Interviewer: An arginine on one helix stands out at this site, a long, positively charged side chain beside a patch of leucines and isoleucine. It belongs to the target, ribonuclease VapC from an Actinomycetes bacterium, and the binder is a nanobody.

The target sequence is MARVVLDTDVLIDHLGGRDALSSEFSGSSYSTVTRAELYGGKQADESIIDRLLDQFDEVSVDRLVAEEAGRIRLEFGVRLPDALIAATAICVKRPLFTRNVRDFRRIKRLRLHPSDR

The starting binder is EVQLLESGGGLVQAGDSLRLSCAASGRTGINYIMGWFRQAPGKEREFVAAIIWSDGSTYYADSVKGRFTISRDNAKNTVYLQMNSLKPEDTAIYYCAADLLLLGSIRNFRANAFYWGQGTQVTVSS

Predicted structure:
Amino acid sequence: MARVVLDTDVLIDHLGGRDALSSEFSGSSYSTVTRAELYGGKQADESIIDRLLDQFDEVSVDRLVAEEAGRIRLEFGVRLPDALIAATAICVKRPLFTRNVRDFRRIKRLRLHPSDR
Amino acid sequence: EVQLLESGGGLVQAGDSLRLSCAASGRTGINYIMGWFRQAPGKEREFVAAIIWSDGSTYYADSVKGRFTISRDNAKNTVYLQMNSLKPEDTAIYYCAADLLLLGSIRNFRANAFYWGQGTQVTVSS
């Protein structure tokens, strides 16, 4: 079992049938930032998003996540949504699973889940 | 929101064939598992067949394997159930169903699919 934090793009791929998530990711987490990004997508189906996200553990952007995201943004110059998602992974002490490895690799404190690249 | 519209039910004789159709409308581009259930009088609703939209993988109940074929038409957002060698025991209301492809998808789909059509009657006389 691979307990990771799932980035938004991984979940978008799953919804579209591209690189669908296997059962090995049971018990993984996602940030409420990811919920916001999925809800804000063009042609979003909120019922389907909810059904997908119910399979995983939700992590809110609380004070600790927000403070860590601020440090990440200042130190590494990443965009705030990415900083919040990375901070979530750091705070829950899990690797991040993302398709956007190049942008997240800059964040030294962040572990990245190995993909089959 | 997905809406499902079944067609193709009717009265046939044992040994005949019949093709059911289920047109899906709404959120296109979502990777669904889609399929068919049936409910005979006095019985619980049972799984018949399913297809995963993205890769075409198919699943069948043992009672229909070899006689029924599920297929899809991507251009029409439609799934079909070809029912051959029909038996009186196949008499039921047939429901189209759909759900998002979830972890353990066939199990969740068989237990409690999210979207449902209104059903179409298939009657097989001896």

How do they meet?

Designer: All structures and outcomes here are computed, with no measurements behind them. Numbering runs sequentially along each chain, without an antibody scheme. That arginine, Arg51, meets the binder's CDR3 loop, which also covers the target's Leu15, Ile48 and Leu52, while CDR1 lies alongside. Each trial alters the template, meaning the best binder so far.

Interviewer: The first trial makes Asp99Glu and Asn112Asp in CDR3. How do they affect the favourability of binding?

Designer: It is predicted to go down. In the template, Asp99 forms a salt bridge with the target's Arg51, and Asn112 hydrogen-bonds to it through the backbone. The variant has no reliable pose, so extra negative charge near this arginine is apparently not enough.

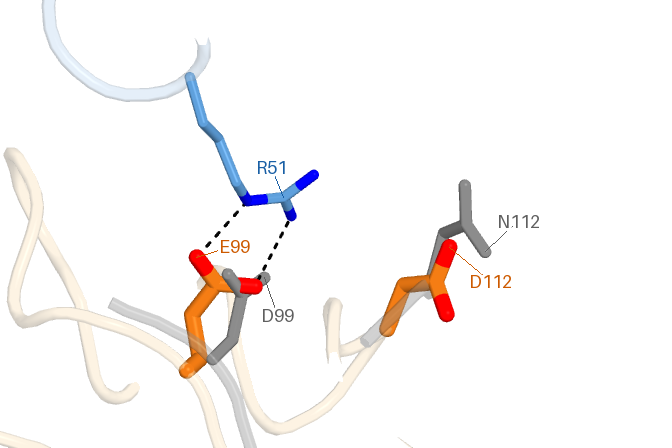
Asp99Glu and Asn112Asp beside Arg51, with old side chains gray, new ones orange and target residues blue. Throughout, dashed lines are the polar contacts of just the one model drawn; the description keeps to bonds found in a majority of the models.

Interviewer: Do Ile30Trp in CDR1 and Leu101Asp in CDR3 leave binding intact?

Designer: No, they impair predicted binding. Ile30 grazes the target's Leu15 and Ile48, and Leu101 makes a backbone hydrogen bond to its His14. The new placement is uncertain; either the bulky ring or the added charge could be responsible.

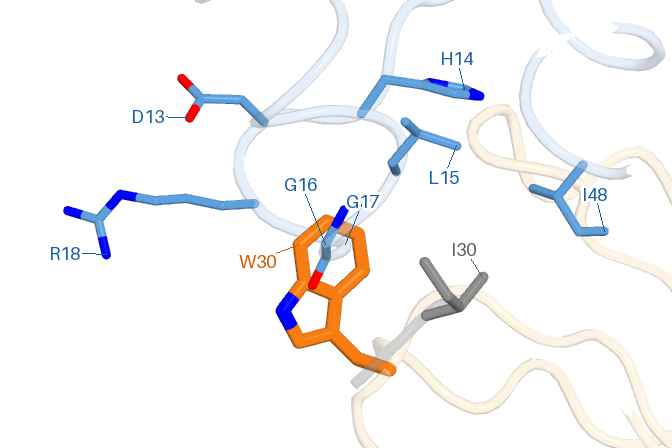
Ile30Trp laid onto the template's pose, near the target's His14, Leu15 and Ile48.

Interviewer: Do Asn31Leu, Tyr32His, Gly104Ser and Arg107Ser undermine what the template does well?

Designer: Yes, the prediction is weaker, with no dependable pose. Only Asn31 has steady contacts beforehand, bonding backbone to backbone with the target's Leu15 and resting on Gly17. Leucine could keep such a bond, so the contacts leave this unexplained.

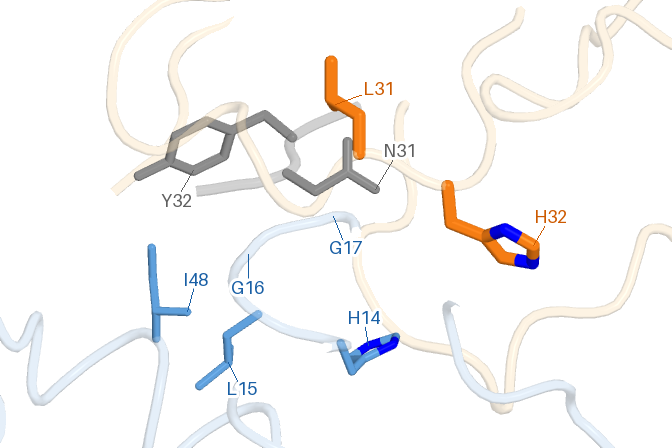
Asn31Leu and Tyr32His near the target's His14, Leu15 and Gly17.

Interviewer: Do Arg27His and Tyr32His, both in CDR1, reduce binding?

Designer: Yes, as modelled. Arg27 hydrogen-bonds to the backbone of the target's Gln43 and Ala44 and lies against Asp45. A shorter histidine may not reach, though the variant is too poorly placed to tell.

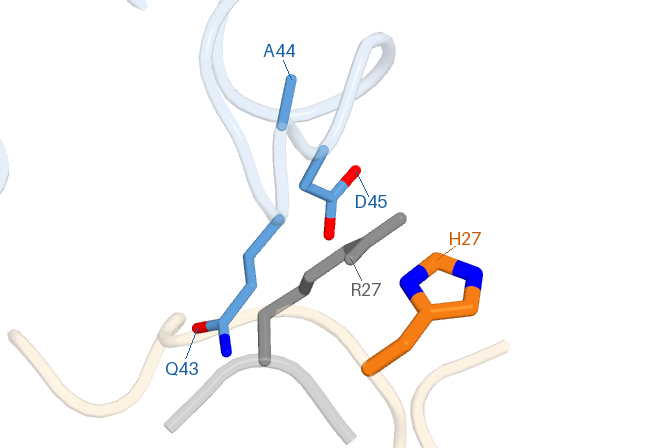
Arg27His laid onto the template's pose, by the target's Gln43, Ala44 and Asp45.

Interviewer: What do Asp99Tyr and Leu101Met do to the favourability of binding?

Designer: The predictions lower it and offer no firm pose. Tyrosine cannot replace Asp99's salt bridge to the target's Arg51, a plausible cost, although the methionine's share is unknown.

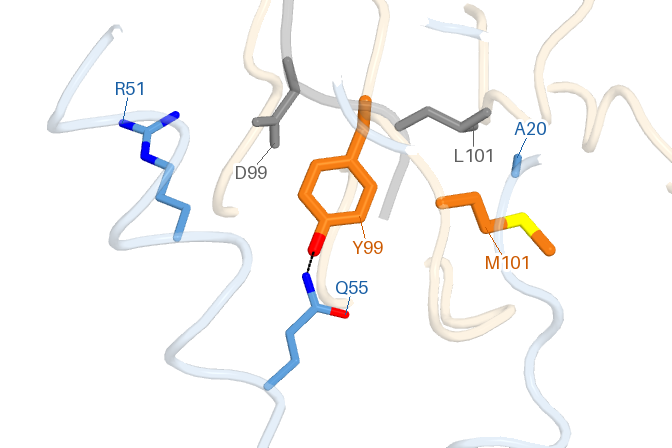
Asp99Tyr and Leu101Met with the target's Ala20, Arg51 and Gln55.

Interviewer: Does binding survive Gly29Phe in CDR1 with Leu100Phe in CDR3?

Designer: It is predicted to suffer. Gly29 skims the target's Leu15 and Gly16, while Leu100 sits against its Leu15, Ile48 and Leu52. With two rings added at once and no trustworthy pose, neither can be blamed individually.

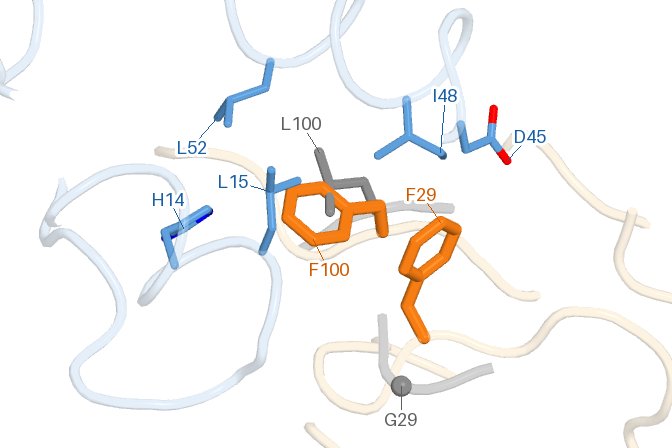
Gly29Phe and Leu100Phe near the target's Leu15, Ile48 and Leu52.

Interviewer: Do Leu102Phe and Asn108Arg in CDR3 undercut the template?

Designer: Yes, they weaken computed binding. Leu102 lies against the target's Arg51 and Gln55, and Asn108 just brushes Gln55. A rigid ring might fit poorly at 102, but the variant's contacts are unresolved.

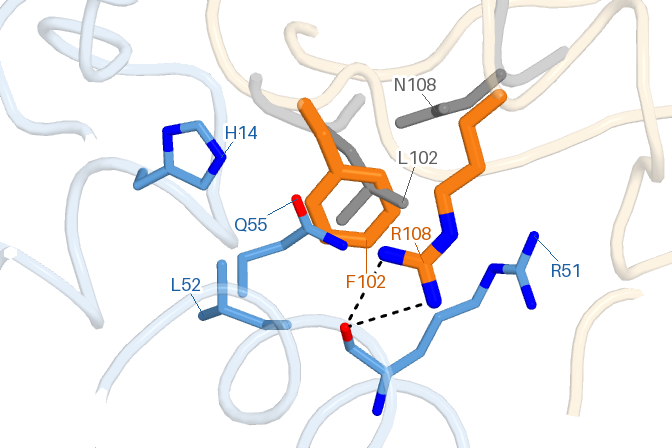
Leu102Phe and Asn108Arg near the target's Arg51, Leu52 and Gln55.

Interviewer: Is binding reduced by Asn31Asp, Tyr32Phe, Leu100Pro and Asn108Glu?

Designer: Yes, that is the prediction, and no clear pose emerges. Proline restricts the backbone and probably cannot cover the target's hydrophobic patch as Leu100 does. Two new negative charges complicate that reading.

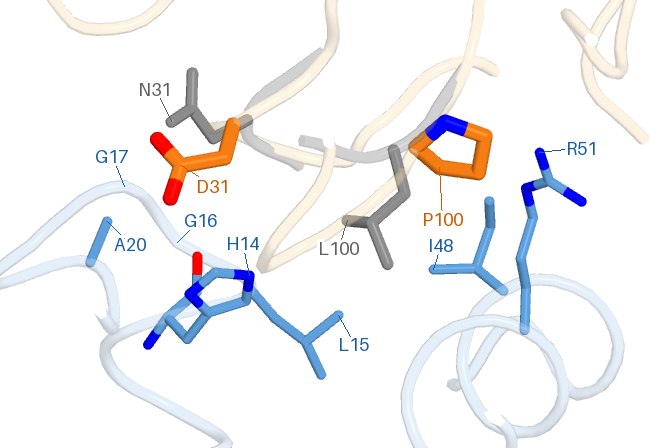
Asn31Asp and Leu100Pro laid onto the template's pose, near the target's Leu15, Gly17 and Ile48.

Interviewer: How does favourability respond to Arg27Asn, Tyr32His, Leu103Pro and Asn108Arg?

Designer: It is predicted to go up, and this becomes the template. The pose shifts. His32, where tyrosine had no steady partner, hydrogen-bonds to the backbone of the target's His14 and rests on His14 and Ala20. Arg108 reaches the target's Asp54 backbone with a hydrogen bond and lies along Gln55. The binder's Leu100 gains a backbone bond to His14, and both it and Leu101 now meet Arg51.

There are losses too. Asn27 has no steady partner, Asn31 lets go, and Leu100 leaves the target's Leu15. Pro103 only skims the target's Leu21, Ser22 and Ser23, whereas leucine covered Leu21, Ser26 and Phe56. His32 and Arg108 each appeared in poorer variants, so the gain probably depends on the combination.

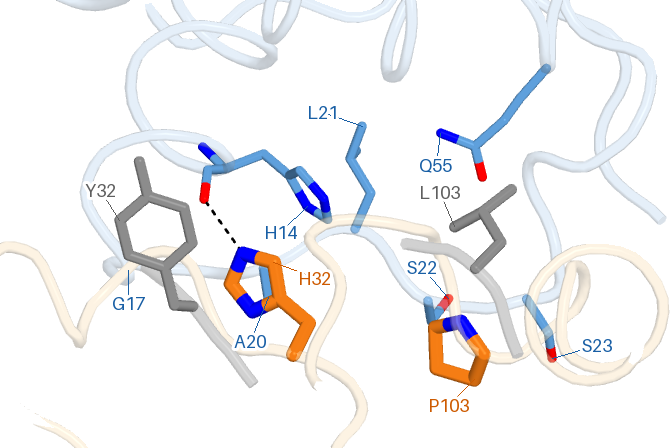
Leu103Pro and Tyr32His near the target's His14, Ala20, Leu21 and Ser22.

Interviewer: Do Gly104Tyr and Phe114Leu in CDR3 leave this template's binding intact?

Designer: No, predicted binding falls sharply, with no settled pose. Gly104 passes close to the target's Ser23 and Ser26, where tyrosine may lack room. Phe114 spans its Ser47, Ile48 and Arg51, and leucine offers no flat aromatic face for that arginine.

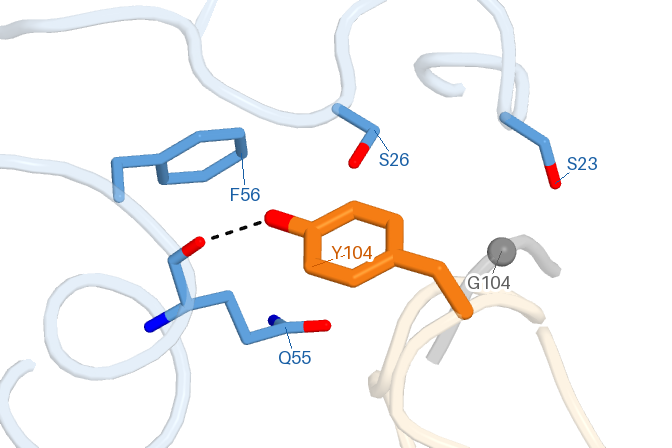
Gly104Tyr near the target's Ser23, Ser26 and Phe56.

Interviewer: Do Gly29Thr, Ile30Val, Leu100Thr and Pro103Phe undermine the template?

Designer: Yes, severely, by the predictions. Ile30 contacts the target's Leu15 and Ile48, and Leu100 its Ile48 and Arg51. Smaller replacements could leave that surface underfilled, but the pose is undetermined and the other two changes may also matter.

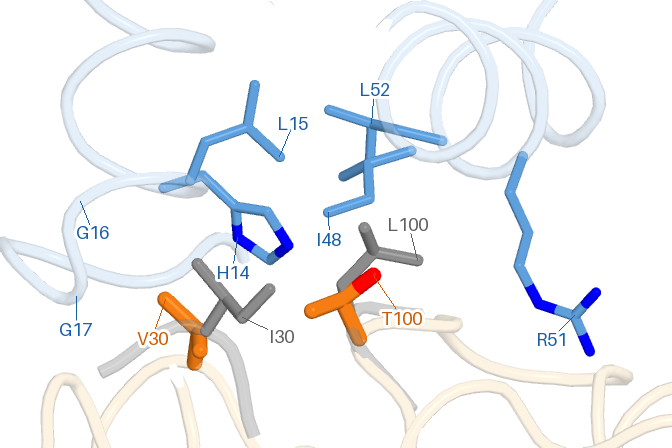
Leu100Thr and Ile30Val by the target's Leu15, Ile48 and Arg51.

Interviewer: Do His32Arg and Leu102Tyr reduce binding?

Designer: Yes, a large drop is predicted. Leu102 now nestles among the target's His14, Leu21, Phe25 and Phe56, with a backbone bond to Gln55. Tyrosine may be too large and polar there, and arginine may not reproduce His32's fit against His14. No credible pose distinguishes these possibilities.

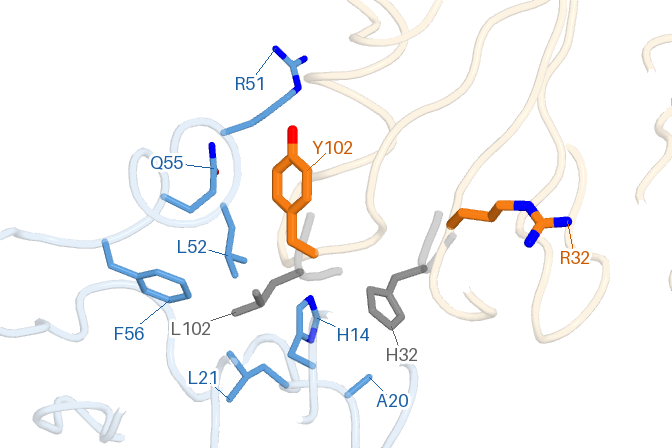
Leu102Tyr and His32Arg near the target's His14, Leu21 and Phe56.

Interviewer: How do Gly29Arg, His32Thr, Leu102Asn and Phe114Tyr affect favourability?

Designer: Computed favourability drops steeply, and the placement is unreliable. Asparagine would bring a polar amide into Leu102's oily surroundings, and threonine removes the ring resting on the target's His14. Both are plausible costs, neither tested alone.

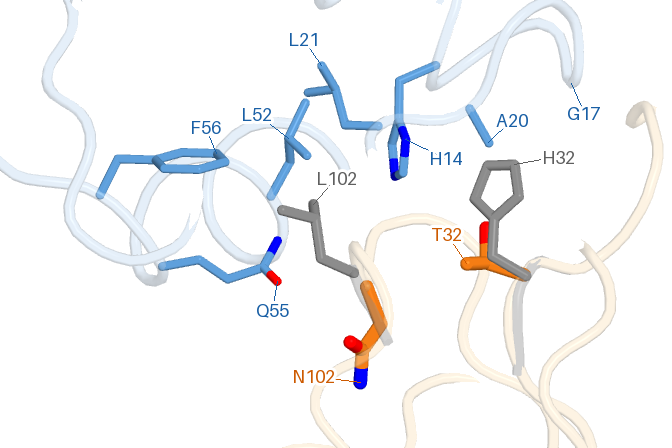
Leu102Asn and His32Thr laid onto the template's pose, near the target's His14, Leu21 and Phe56.

Interviewer: Is binding preserved with Ser105Asp and Arg108Leu in CDR3?

Designer: No, it is expected to be much weaker, with no secure pose. Ser105 hydrogen-bonds to the target's Gln55, and Arg108 to its Asp54 backbone. Leucine's side chain cannot donate that bond, and a new aspartate might be repelled by Asp54.

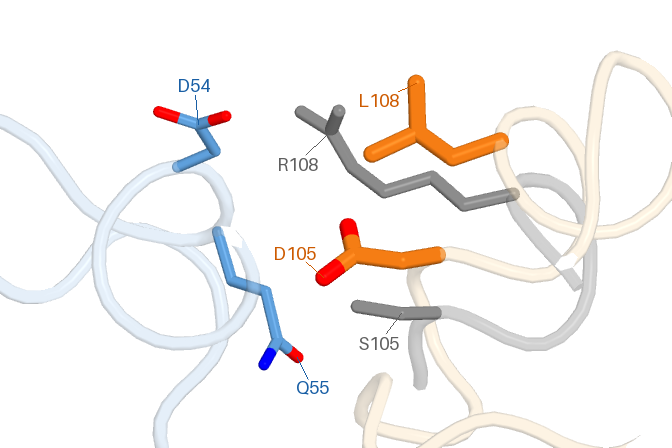
Arg108Leu and Ser105Asp beside the target's Asp54 and Gln55.

Interviewer: Do Leu100Phe and Phe109Met in CDR3 undermine the template's strengths?

Designer: No, they build on them, with a large predicted gain, and both enter the template. Phe100 keeps leucine's backbone bond to the target's His14 and its contacts with Ile48 and Arg51, while adding Leu15 and Leu52. Met109 grazes Arg51, where phenylalanine had no steady contact. The binder's Glu1 also no longer sits near the like-charged Asp45 of the target.

Fuller coverage of the hydrophobic patch is a likely explanation, though neither change is isolated. Leu100Phe fared worse alongside Gly29Phe on the starting design, so its value seems to depend on the pose or the accompanying changes.

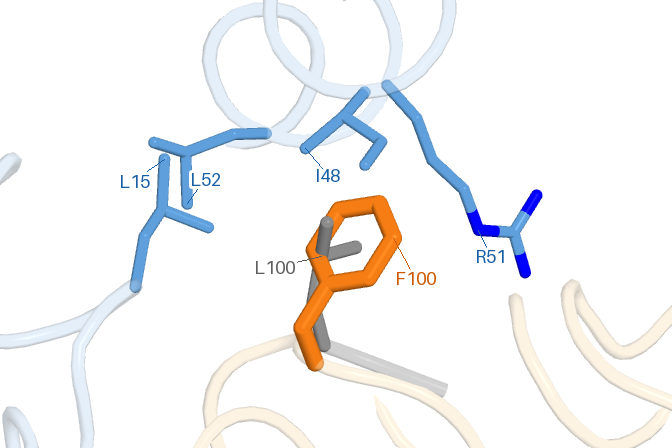
Leu100Phe among the target's Leu15, Ile48, Arg51 and Leu52.

Interviewer: Do Arg108Leu and Tyr115Asn in CDR3 reduce binding?

Designer: Yes, greatly, according to the predictions, which leave the pose unresolved. Tyr115 only brushes the target's Ile48, whereas Arg108 bonds to its Asp54 backbone. Both variants with Leu108 fare badly, suggesting that bond matters, although each carries a second change.

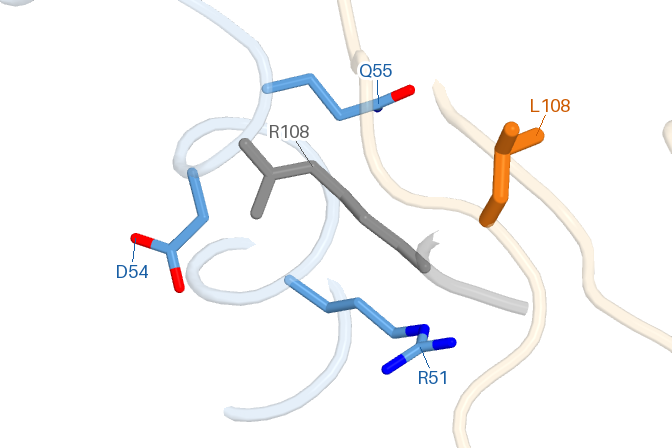
Arg108Leu laid onto the template's pose, by the target's Arg51, Asp54 and Gln55.

Interviewer: What happens to favourability with Ile30Val, Phe100Asn, Arg108Asn and Phe114Ile?

Designer: It is predicted to plunge, leaving no convincing pose. Both rings against the target's Ile48 and Arg51 disappear, and the side chains touching its Leu15 and Asp54 shorten. The losses probably add up.

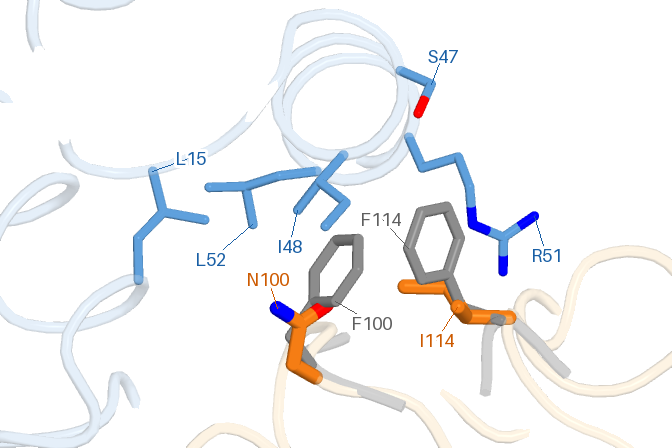
Phe100Asn and Phe114Ile near the target's Leu15, Ile48 and Arg51.

Interviewer: Which design is best overall?

Designer: The one carrying Arg27Asn, Tyr32His, Leu100Phe, Leu103Pro, Asn108Arg and Phe109Met. It is predicted to bind far better than the start, with a confidently modelled interface.

Its sequence is EVQLLESGGGLVQAGDSLRLSCAASGNTGINHIMGWFRQAPGKEREFVAAIIWSDGSTYYADSVKGRFTISRDNAKNTVYLQMNSLKPEDTAIYYCAADFLLPGSIRRMRANAFYWGQGTQVTVSS

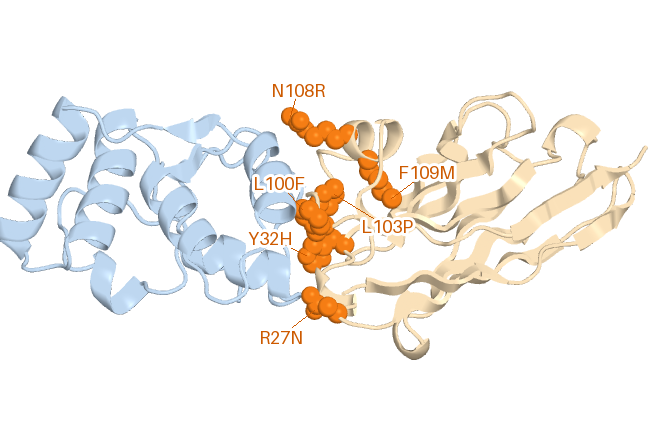
The whole final complex, with the target pale blue, the binder pale orange and side chains that differ from the start as orange spheres.

Interviewer: What does this target want from a binder?

Designer: The predictions favor a CDR3 that surrounds the target's Arg51, with Asp99 for the salt bridge, Asn112 for a backbone bond, and Phe100, Leu101 and Phe114 packed against it. Phe100 also fills the patch of Leu15, Ile48 and Leu52, while Leu102 supplies a medium-sized aliphatic side chain for the target's Leu21, Phe25 and Phe56.

Around that core they favor hydrogen-bonding side chains: His32 for the target's His14 backbone, Ser105 for its Gln55 and Arg108 for its Asp54 backbone. Since changes always come in groups, the cautions are inferences: avoid small or polar residues at binder position 100, aromatic or polar ones at 102, and giving up Asp99, Arg108 or Phe114.